User: The target is a DUF4031 domain-containing protein: MAVYVDDMKWPFKGMVMCHMLADTTEELHAMAALLGMERRWVQYPGTPKEHYDIPMQRRVLAVEAGAIEVNWRFVVGLIRSRRDDAT

The starting nanobody, numbered sequentially like the target, is: QVQLVESGGGLVQAGGSLRLSCAASGRTLSTFTTGWFRQAPGKERESVAAIIAANGGLHYADSVKGRFTISRDNSKNTVYLQMNSLKPEDTAVYYCAAWGASGSDRYGLDLYWGQGTQVTVSS

Co-folded model of the target and the binder:
């Protein structure tokens, strides 16, 4: 059971963003709430792609709270495994 | 702009208690998620406890559940960490932090750290 933060970085309004996903919806939203992200900011809720876009400053807090740093290939694999399980 | 000042650290025997305080100035803490982090020598900084602004919920690291209690006194703009049943492995520099999305834009960029206070637990 884990929360993941990826290394895909893009600029947004003076910030640098990455993705945050988790093994379960409950873990994802619990970490998001800890990081001060509002629930309504979740992307693709209820689908294999469910995640938050988080700024790198919050990524640091996530890692300090136990999130696992991963690369984007890991994220693609996670999403694919969720699609296979849902079919 | 928020300034955070920790106090209450010190030396204590195993099984003892300490209460850390984190006094804030500049802005009220009630609009922030606030919490405590710690860093022991040779280890990465880790979360200890937090009060979540979005829902008022409490977060504790598994290693401190049942022993530590986080609380906030809004009238004093101060967050506390009551540490009971202290163990030598609780020895660390404890940092107060404040961050949040309440009243912020979509991603909530505010993040403030205190200077840290040393807690040493002797066996």
């Amino acid at each position: 059971m884990a929360v993941y933060v990826d290394d895909m970085k893009w600029p947004f309004k003076g910030m640098v963003m990455c993705h945050m996903l988790a093994d379960t919806t409950e873990e994802l939203h619990a970490m998001a709430a800890l990081l001060g992200m509002e629930r309504r900011w979740v992307q693709y809720p209820g689908t294999p792609k469910e995640h938050y876009d988080i700024p790198m400053q919050r990524r640091v807090l996530a890692v300090e709270a136990g999130a696992i740093e991963v690369n984007w290939r890991f994220v693609v694999g996670l999403i694919r495994s969720r699609r296979d399980d849902a079919t | 702009q928020v300034q955070l000042v920790e106090s209450g650290g010190g030396l204590v025997q195993a099984g003892g208690s300490l209460r850390l305080s984190c006094a804030a100035s500049g802005r009220t803490l009630s609009t922030f998620t606030t919490g405590w982090f710690r860093q022991a020598p040779g280890k990465e900084r880790e979360s200890v406890a937090a009060i979540i602004a979005a829902n008022g919920g409490l977060h504790y690291a598994d290693s401190v559940k049942g022993r530590f209690t986080i609380s906030r006194d809004n009238s004093k703009n101060t967050v506390y960490l009551q540490m009971n049943s202290l163990k030598p492995e609780d020895t660390a520099v404890y940092y107060c932090a404040a961050w949040g999305a309440s009243g912020s834009d979509r991603y909530g960029l505010d993040l403030y750290w205190g200077q840290g206070t040393q807690v040493t637990v002797s066996s």

Advisor: All structures and binding outcomes here are computed predictions, not measurements.

User: What's the effect of Y107L/L109V on binding?

Advisor: Negative, as predicted against the starting design, which remains the current lead. In the binder's CDR3, Y107 rests against target M15, M17, M37 and P55, while L109 touches M15 and hydrogen-bonds through its backbone to Q57. The variant has no reliable pose. Smaller side chains may cover this methionine-rich patch less well, though neither substitution is isolated.

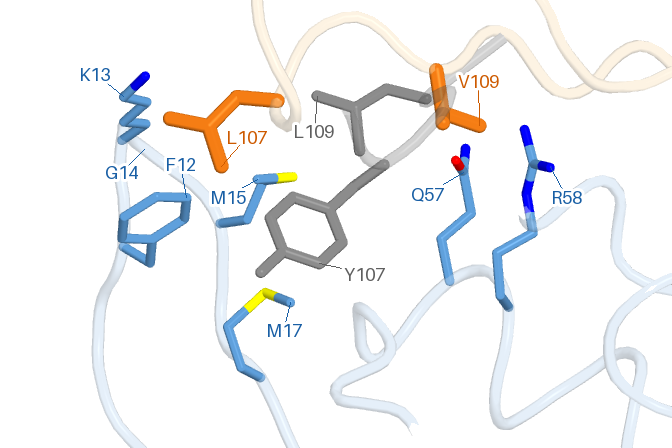
Y107L/L109V overlaid on the earlier pose near target M15, M17 and Q57, with old side chains gray, new ones orange and target residues blue. Each close-up shows one of several predicted models, with close polar atoms joined by dashes; the discussion ignores those that don't recur across predictions.

User: Should L58T be avoided?

Advisor: In this background, yes: predicted binding drops. Binder L58, in CDR2, has no consistent contact with the target, yet with threonine there the nanobody cannot be placed confidently. The contacts don't explain why.

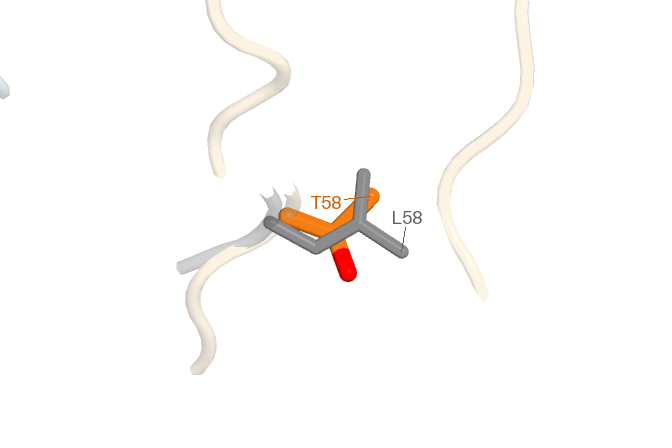
L58T overlaid on the earlier pose, with no target residue close enough to draw.

User: Verdict on T33S/Y107G?

Advisor: Predicted to be detrimental. Binder T33, in CDR1, only grazes target A33 and L34, whereas Y107 lies against the methionine patch. No dependable pose emerges. Losing the whole aromatic side chain is a plausible cause, but serine's share is unknown.

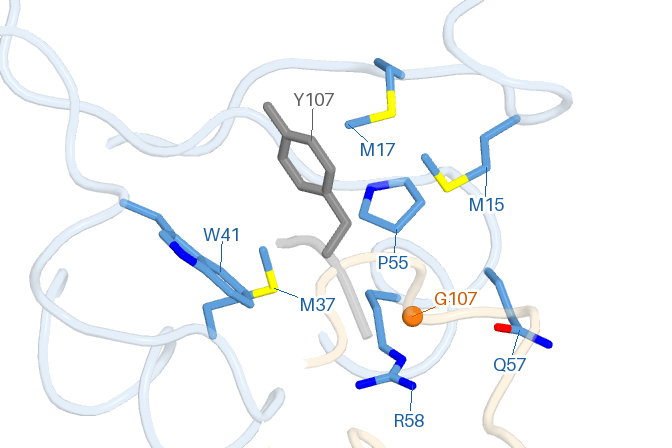
Y107G overlaid on the earlier pose near target M15, M17, M37 and P55.

User: Is D105W/Y107K predicted to strengthen or weaken binding?

Advisor: To weaken it. Binder D105, in CDR3, just brushes target W41. The substitutions add bulk there and put a charge where Y107 meets nonpolar side chains. Either could be why the binding mode becomes uncertain.

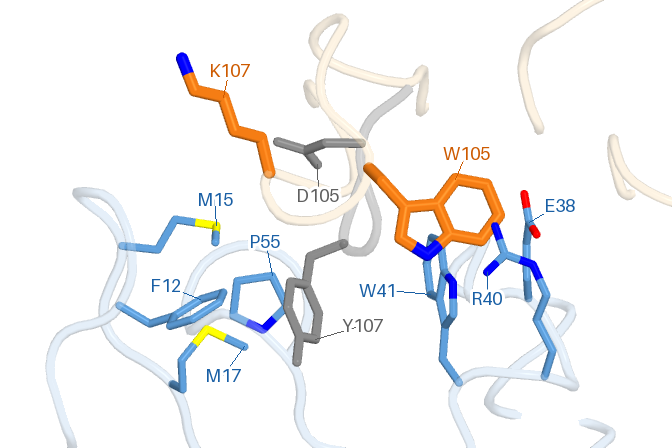
D105W/Y107K overlaid on the earlier pose near target M15, M17 and W41.

User: If we make H59L/L109I, do we lose affinity?

Advisor: Yes, predicted affinity falls. Binder H59, in CDR2, sits against target L34, and binder L109 against target M15. Both replacements are hydrophobic, yet no clear pose results, which suggests that hydrophobicity alone is not enough at one or both positions.

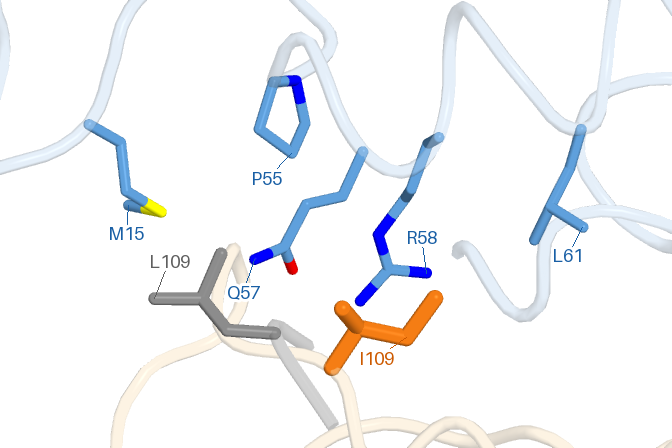
L109I near target M15, Q57 and R58.

User: What effect does Y107F have on binding?

Advisor: A negative one, in the prediction. Phenylalanine keeps the ring that meets target M15, M17, M37 and P55, removing only the hydroxyl, but the pose is no longer reliable. This isolated substitution suggests a need for tyrosine itself, although the contacts show no hydrogen bond from that hydroxyl to the target.

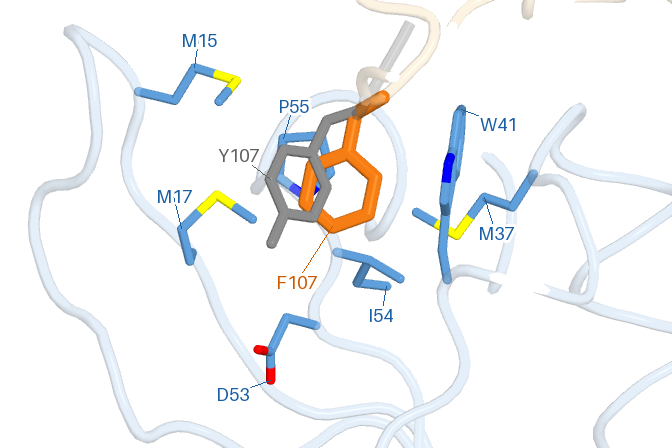
Y107F near target M15, M17, M37 and P55.

User: Should we avoid I52Q/G100P?

Advisor: Yes, modelled binding drops. Binder I52, in CDR2, nestles against target A33 and L34, and G100, in CDR3, lightly touches target G36 and R58. The variant finds no settled pose. Glutamine brings polarity to a nonpolar contact and proline restricts the loop's backbone, so either may be responsible.

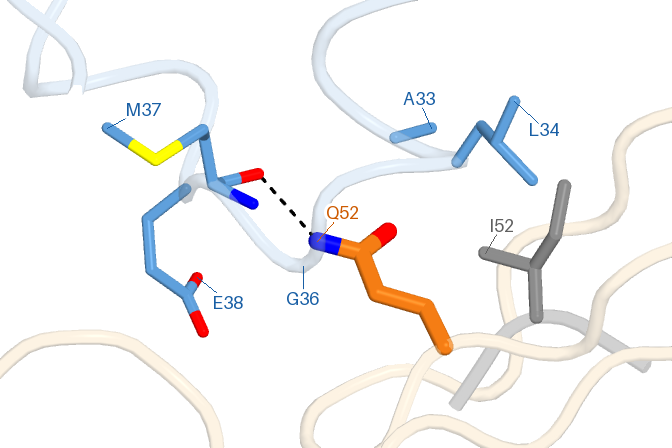
I52Q near target A33 and L34.

User: What's the verdict on A50R/I52L?

Advisor: Detrimental, by prediction. Binder A50, in CDR2, skims target L34, which I52 also covers. The variant cannot be positioned with confidence. A long, charged arginine may crowd this spot, or leucine may fit differently from isoleucine.

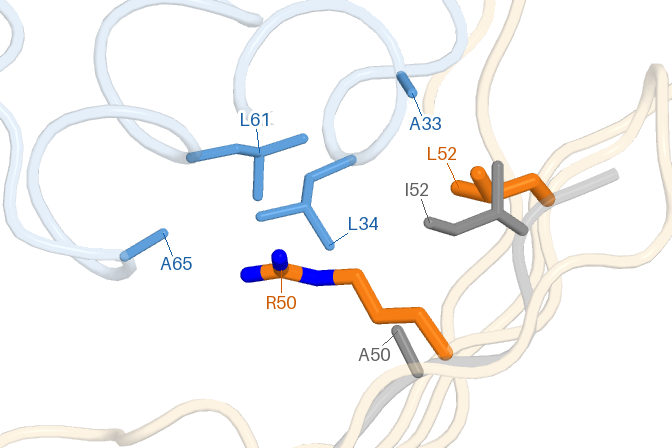
A50R/I52L near target A33, L34, L61 and A65.

User: Does D105W/L109W strengthen or weaken predicted binding?

Advisor: It weakens it. Large rings replace binder D105, at the edge of target W41, and binder L109, beside target M15 and Q57. With no trustworthy pose, excess bulk in CDR3 is only a possible explanation.

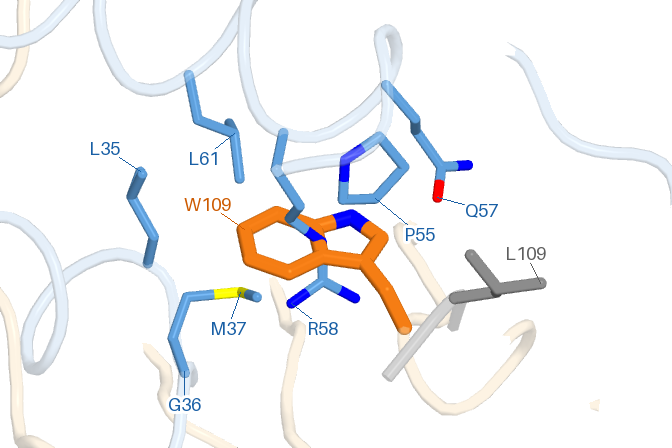
L109W overlaid on the earlier pose near target Q57, R58 and L61.

User: Do we lose affinity with D110E?

Advisor: No, we are predicted to gain it, and this design becomes the current lead. Binder residue 110, in CDR3, hydrogen-bonds through its backbone to target R58 both before and after. Glutamate keeps the negative charge and reaches farther, which might suit a nearby arginine, but no new contact appears to account for the gain.

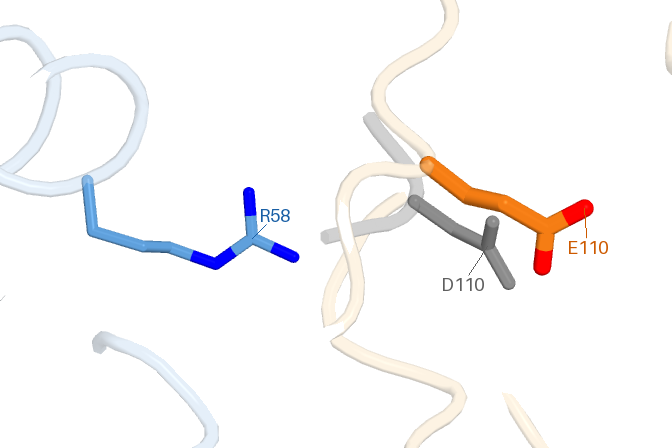
D110E near target R58.

User: What does L58T/G108Y do to binding?

Advisor: Positive, with a large predicted gain. The current lead now carries both substitutions along with D110E. Binder T58, like the leucine before it, has no consistent target contact. In CDR3, G108 hydrogen-bonds through its backbone to target R58, whereas Y108 only brushes target M15 and R58.

The larger changes lie around it. The backbones of binder R106 and Y107 now hydrogen-bond to target R58, and R106 also bonds to the backbone of target W41. Meanwhile, binder E110 loses its bond to R58, W99 its packing against R58, and L109 its packing against M15. Replacing a flexible glycine may favor a better-fitting loop shape. L58T alone scores poorly in the starting background, but G108Y is never tried alone, so the credit belongs to the pair.

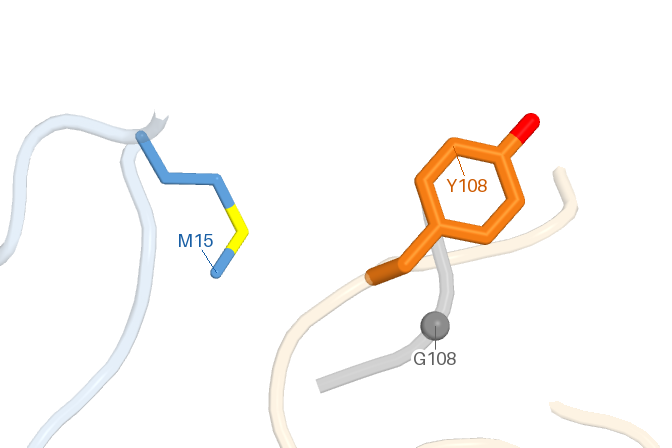
G108Y near target M15.

User: Should D105L be avoided?

Advisor: Yes, predicted binding drops sharply. In the current lead, binder D105 makes only glancing contact with target W41 and R58, yet leucine leaves no reliable pose. Together with the tryptophan designs, this suggests that the position prefers a small polar side chain, perhaps to support the loop's shape.

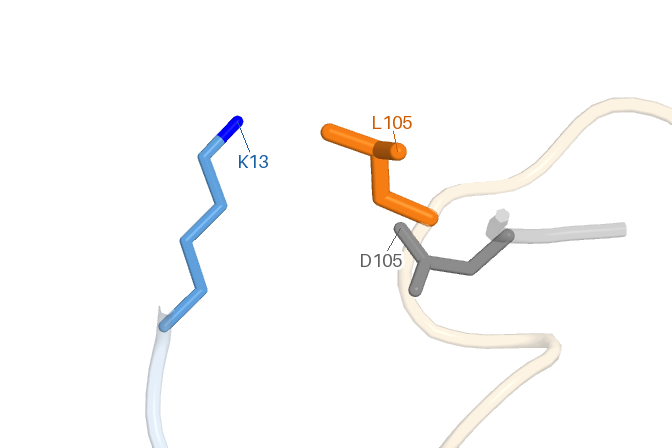
D105L near target K13.

User: Verdict on L109Y?

Advisor: Strongly detrimental in the prediction. Binder L109 now lies against target Q57, R58 and L61, and tyrosine makes the pose uncertain. Since designs with valine, isoleucine and tryptophan here also fare poorly, albeit with other substitutions, leucine's particular shape may be what fits this helix.

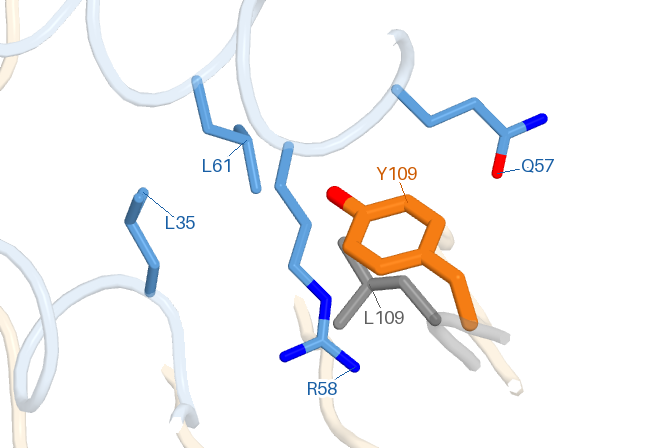
L109Y near target Q57, R58 and L61.

User: Is I52L on its own predicted to strengthen or weaken binding?

Advisor: To weaken it greatly. Binder L52 still rests on target A33 and L34, just as I52 does, so the contacts don't explain the loss. Isoleucine branches closer to the backbone, which may give a snugger fit or a steadier CDR2.

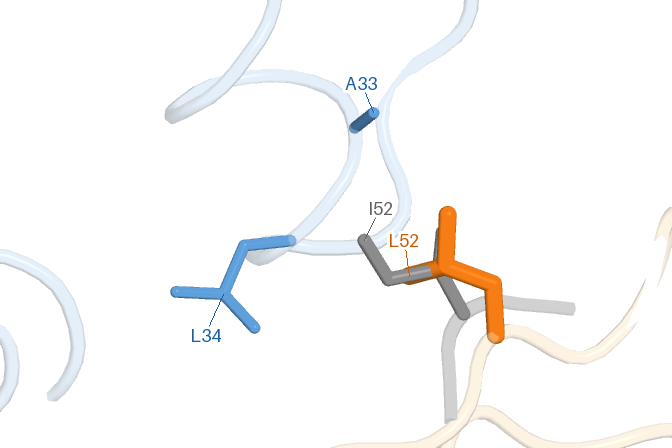
I52L near target A33 and L34.

User: If we make R106D/L109F, do we lose affinity?

Advisor: Yes, predicted affinity falls steeply. Binder R106 lies against target W41, hydrogen-bonds to its backbone and uses its own backbone to bond to target R58. Aspartate shortens that side chain and reverses its charge, while phenylalanine puts another ring where L109 meets target Q57, R58 and L61. No convincing pose remains, and either substitution could be the cause.

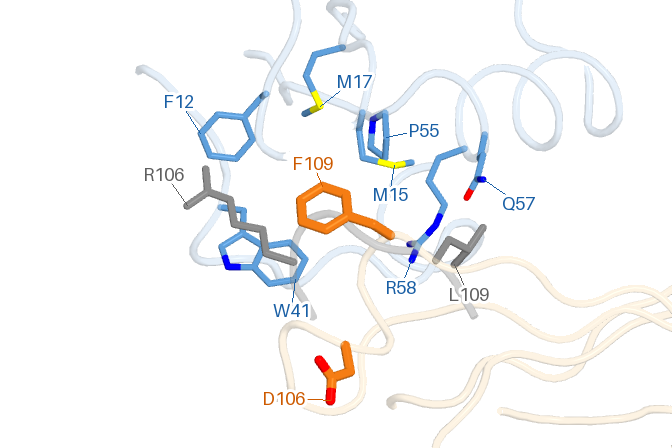
R106D/L109F near target W41, Q57 and R58.

User: What's the effect of D105N on binding?

Advisor: Positive, as predicted, so it joins the current lead. Where binder D105 only skims target W41 and R58, N105 hydrogen-bonds through its backbone to R58. Binder Y107 gains packing against target K13 but gives up its packing against M15 and its backbone bond to R58. Binder R106 loses its bond to the W41 backbone and comes close to target R40, a like charge. Asparagine keeps aspartate's size and polarity without the charge, which may let the loop settle more favorably despite these costs.

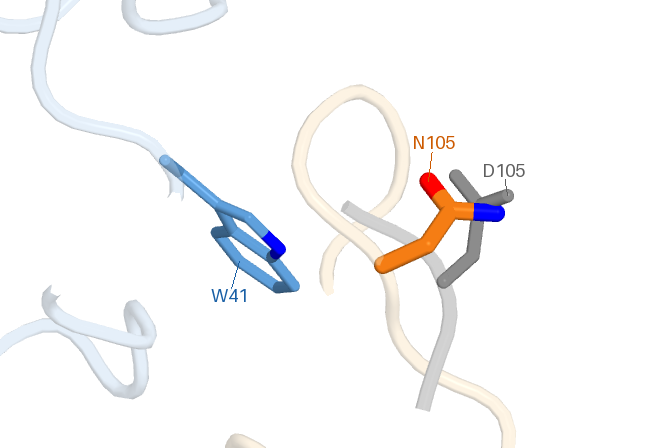
D105N near target W41.

User: Which design is best overall?

Advisor: The one carrying L58T/D105N/G108Y/D110E, which has a confidently modelled interface and is predicted to bind far better than the start: QVQLVESGGGLVQAGGSLRLSCAASGRTLSTFTTGWFRQAPGKERESVAAIIAANGGTHYADSVKGRFTISRDNSKNTVYLQMNSLKPEDTAVYYCAAWGASGSNRYYLELYWGQGTQVTVSS

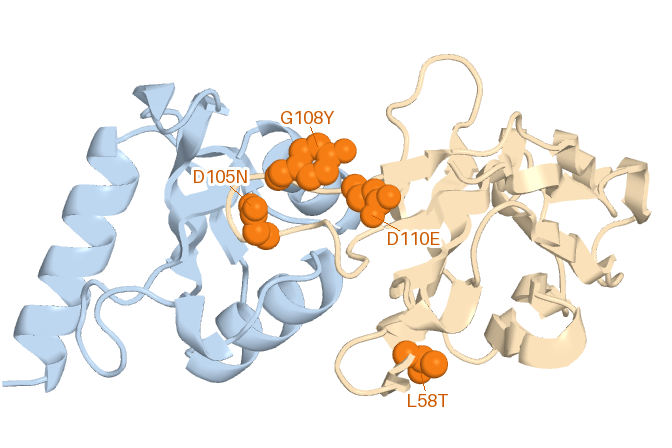
The whole final complex, with the target pale blue, the binder pale orange and side chains that differ from the start as orange spheres.

User: What does this target want from a binder?

Advisor: The predictions favor a CDR3 that offers backbone hydrogen bonds to target R58, here from N105 and R106, and to Q57, from L109. They favor small, polar asparagine at binder position 105, tyrosine at 107 against target F12, K13 and M17, and leucine at 109 against Q57 and R58. Arginine at 106 covers target W41, though it is never replaced alone. Glutamate at 110 and the T58/Y108 pair also help, with little direct side-chain contact.

Elsewhere, binder I52 covers target A33 and L34, H59 touches L34, and W99 hydrogen-bonds to the L34 backbone. The binder's aromatic F37, W99 and W113 gather around target L61, while framework R45 forms a salt bridge with target E64 and S47 bonds to it backbone to backbone. These framework residues and W99 are never varied, so their importance is inferred from the structure alone.

The predictions argue against larger hydrophobic side chains at binder position 105, aromatic rings at 109 and replacing Y107. Even conservative substitutions call for care, since Y107F and I52L each lower predicted binding on their own.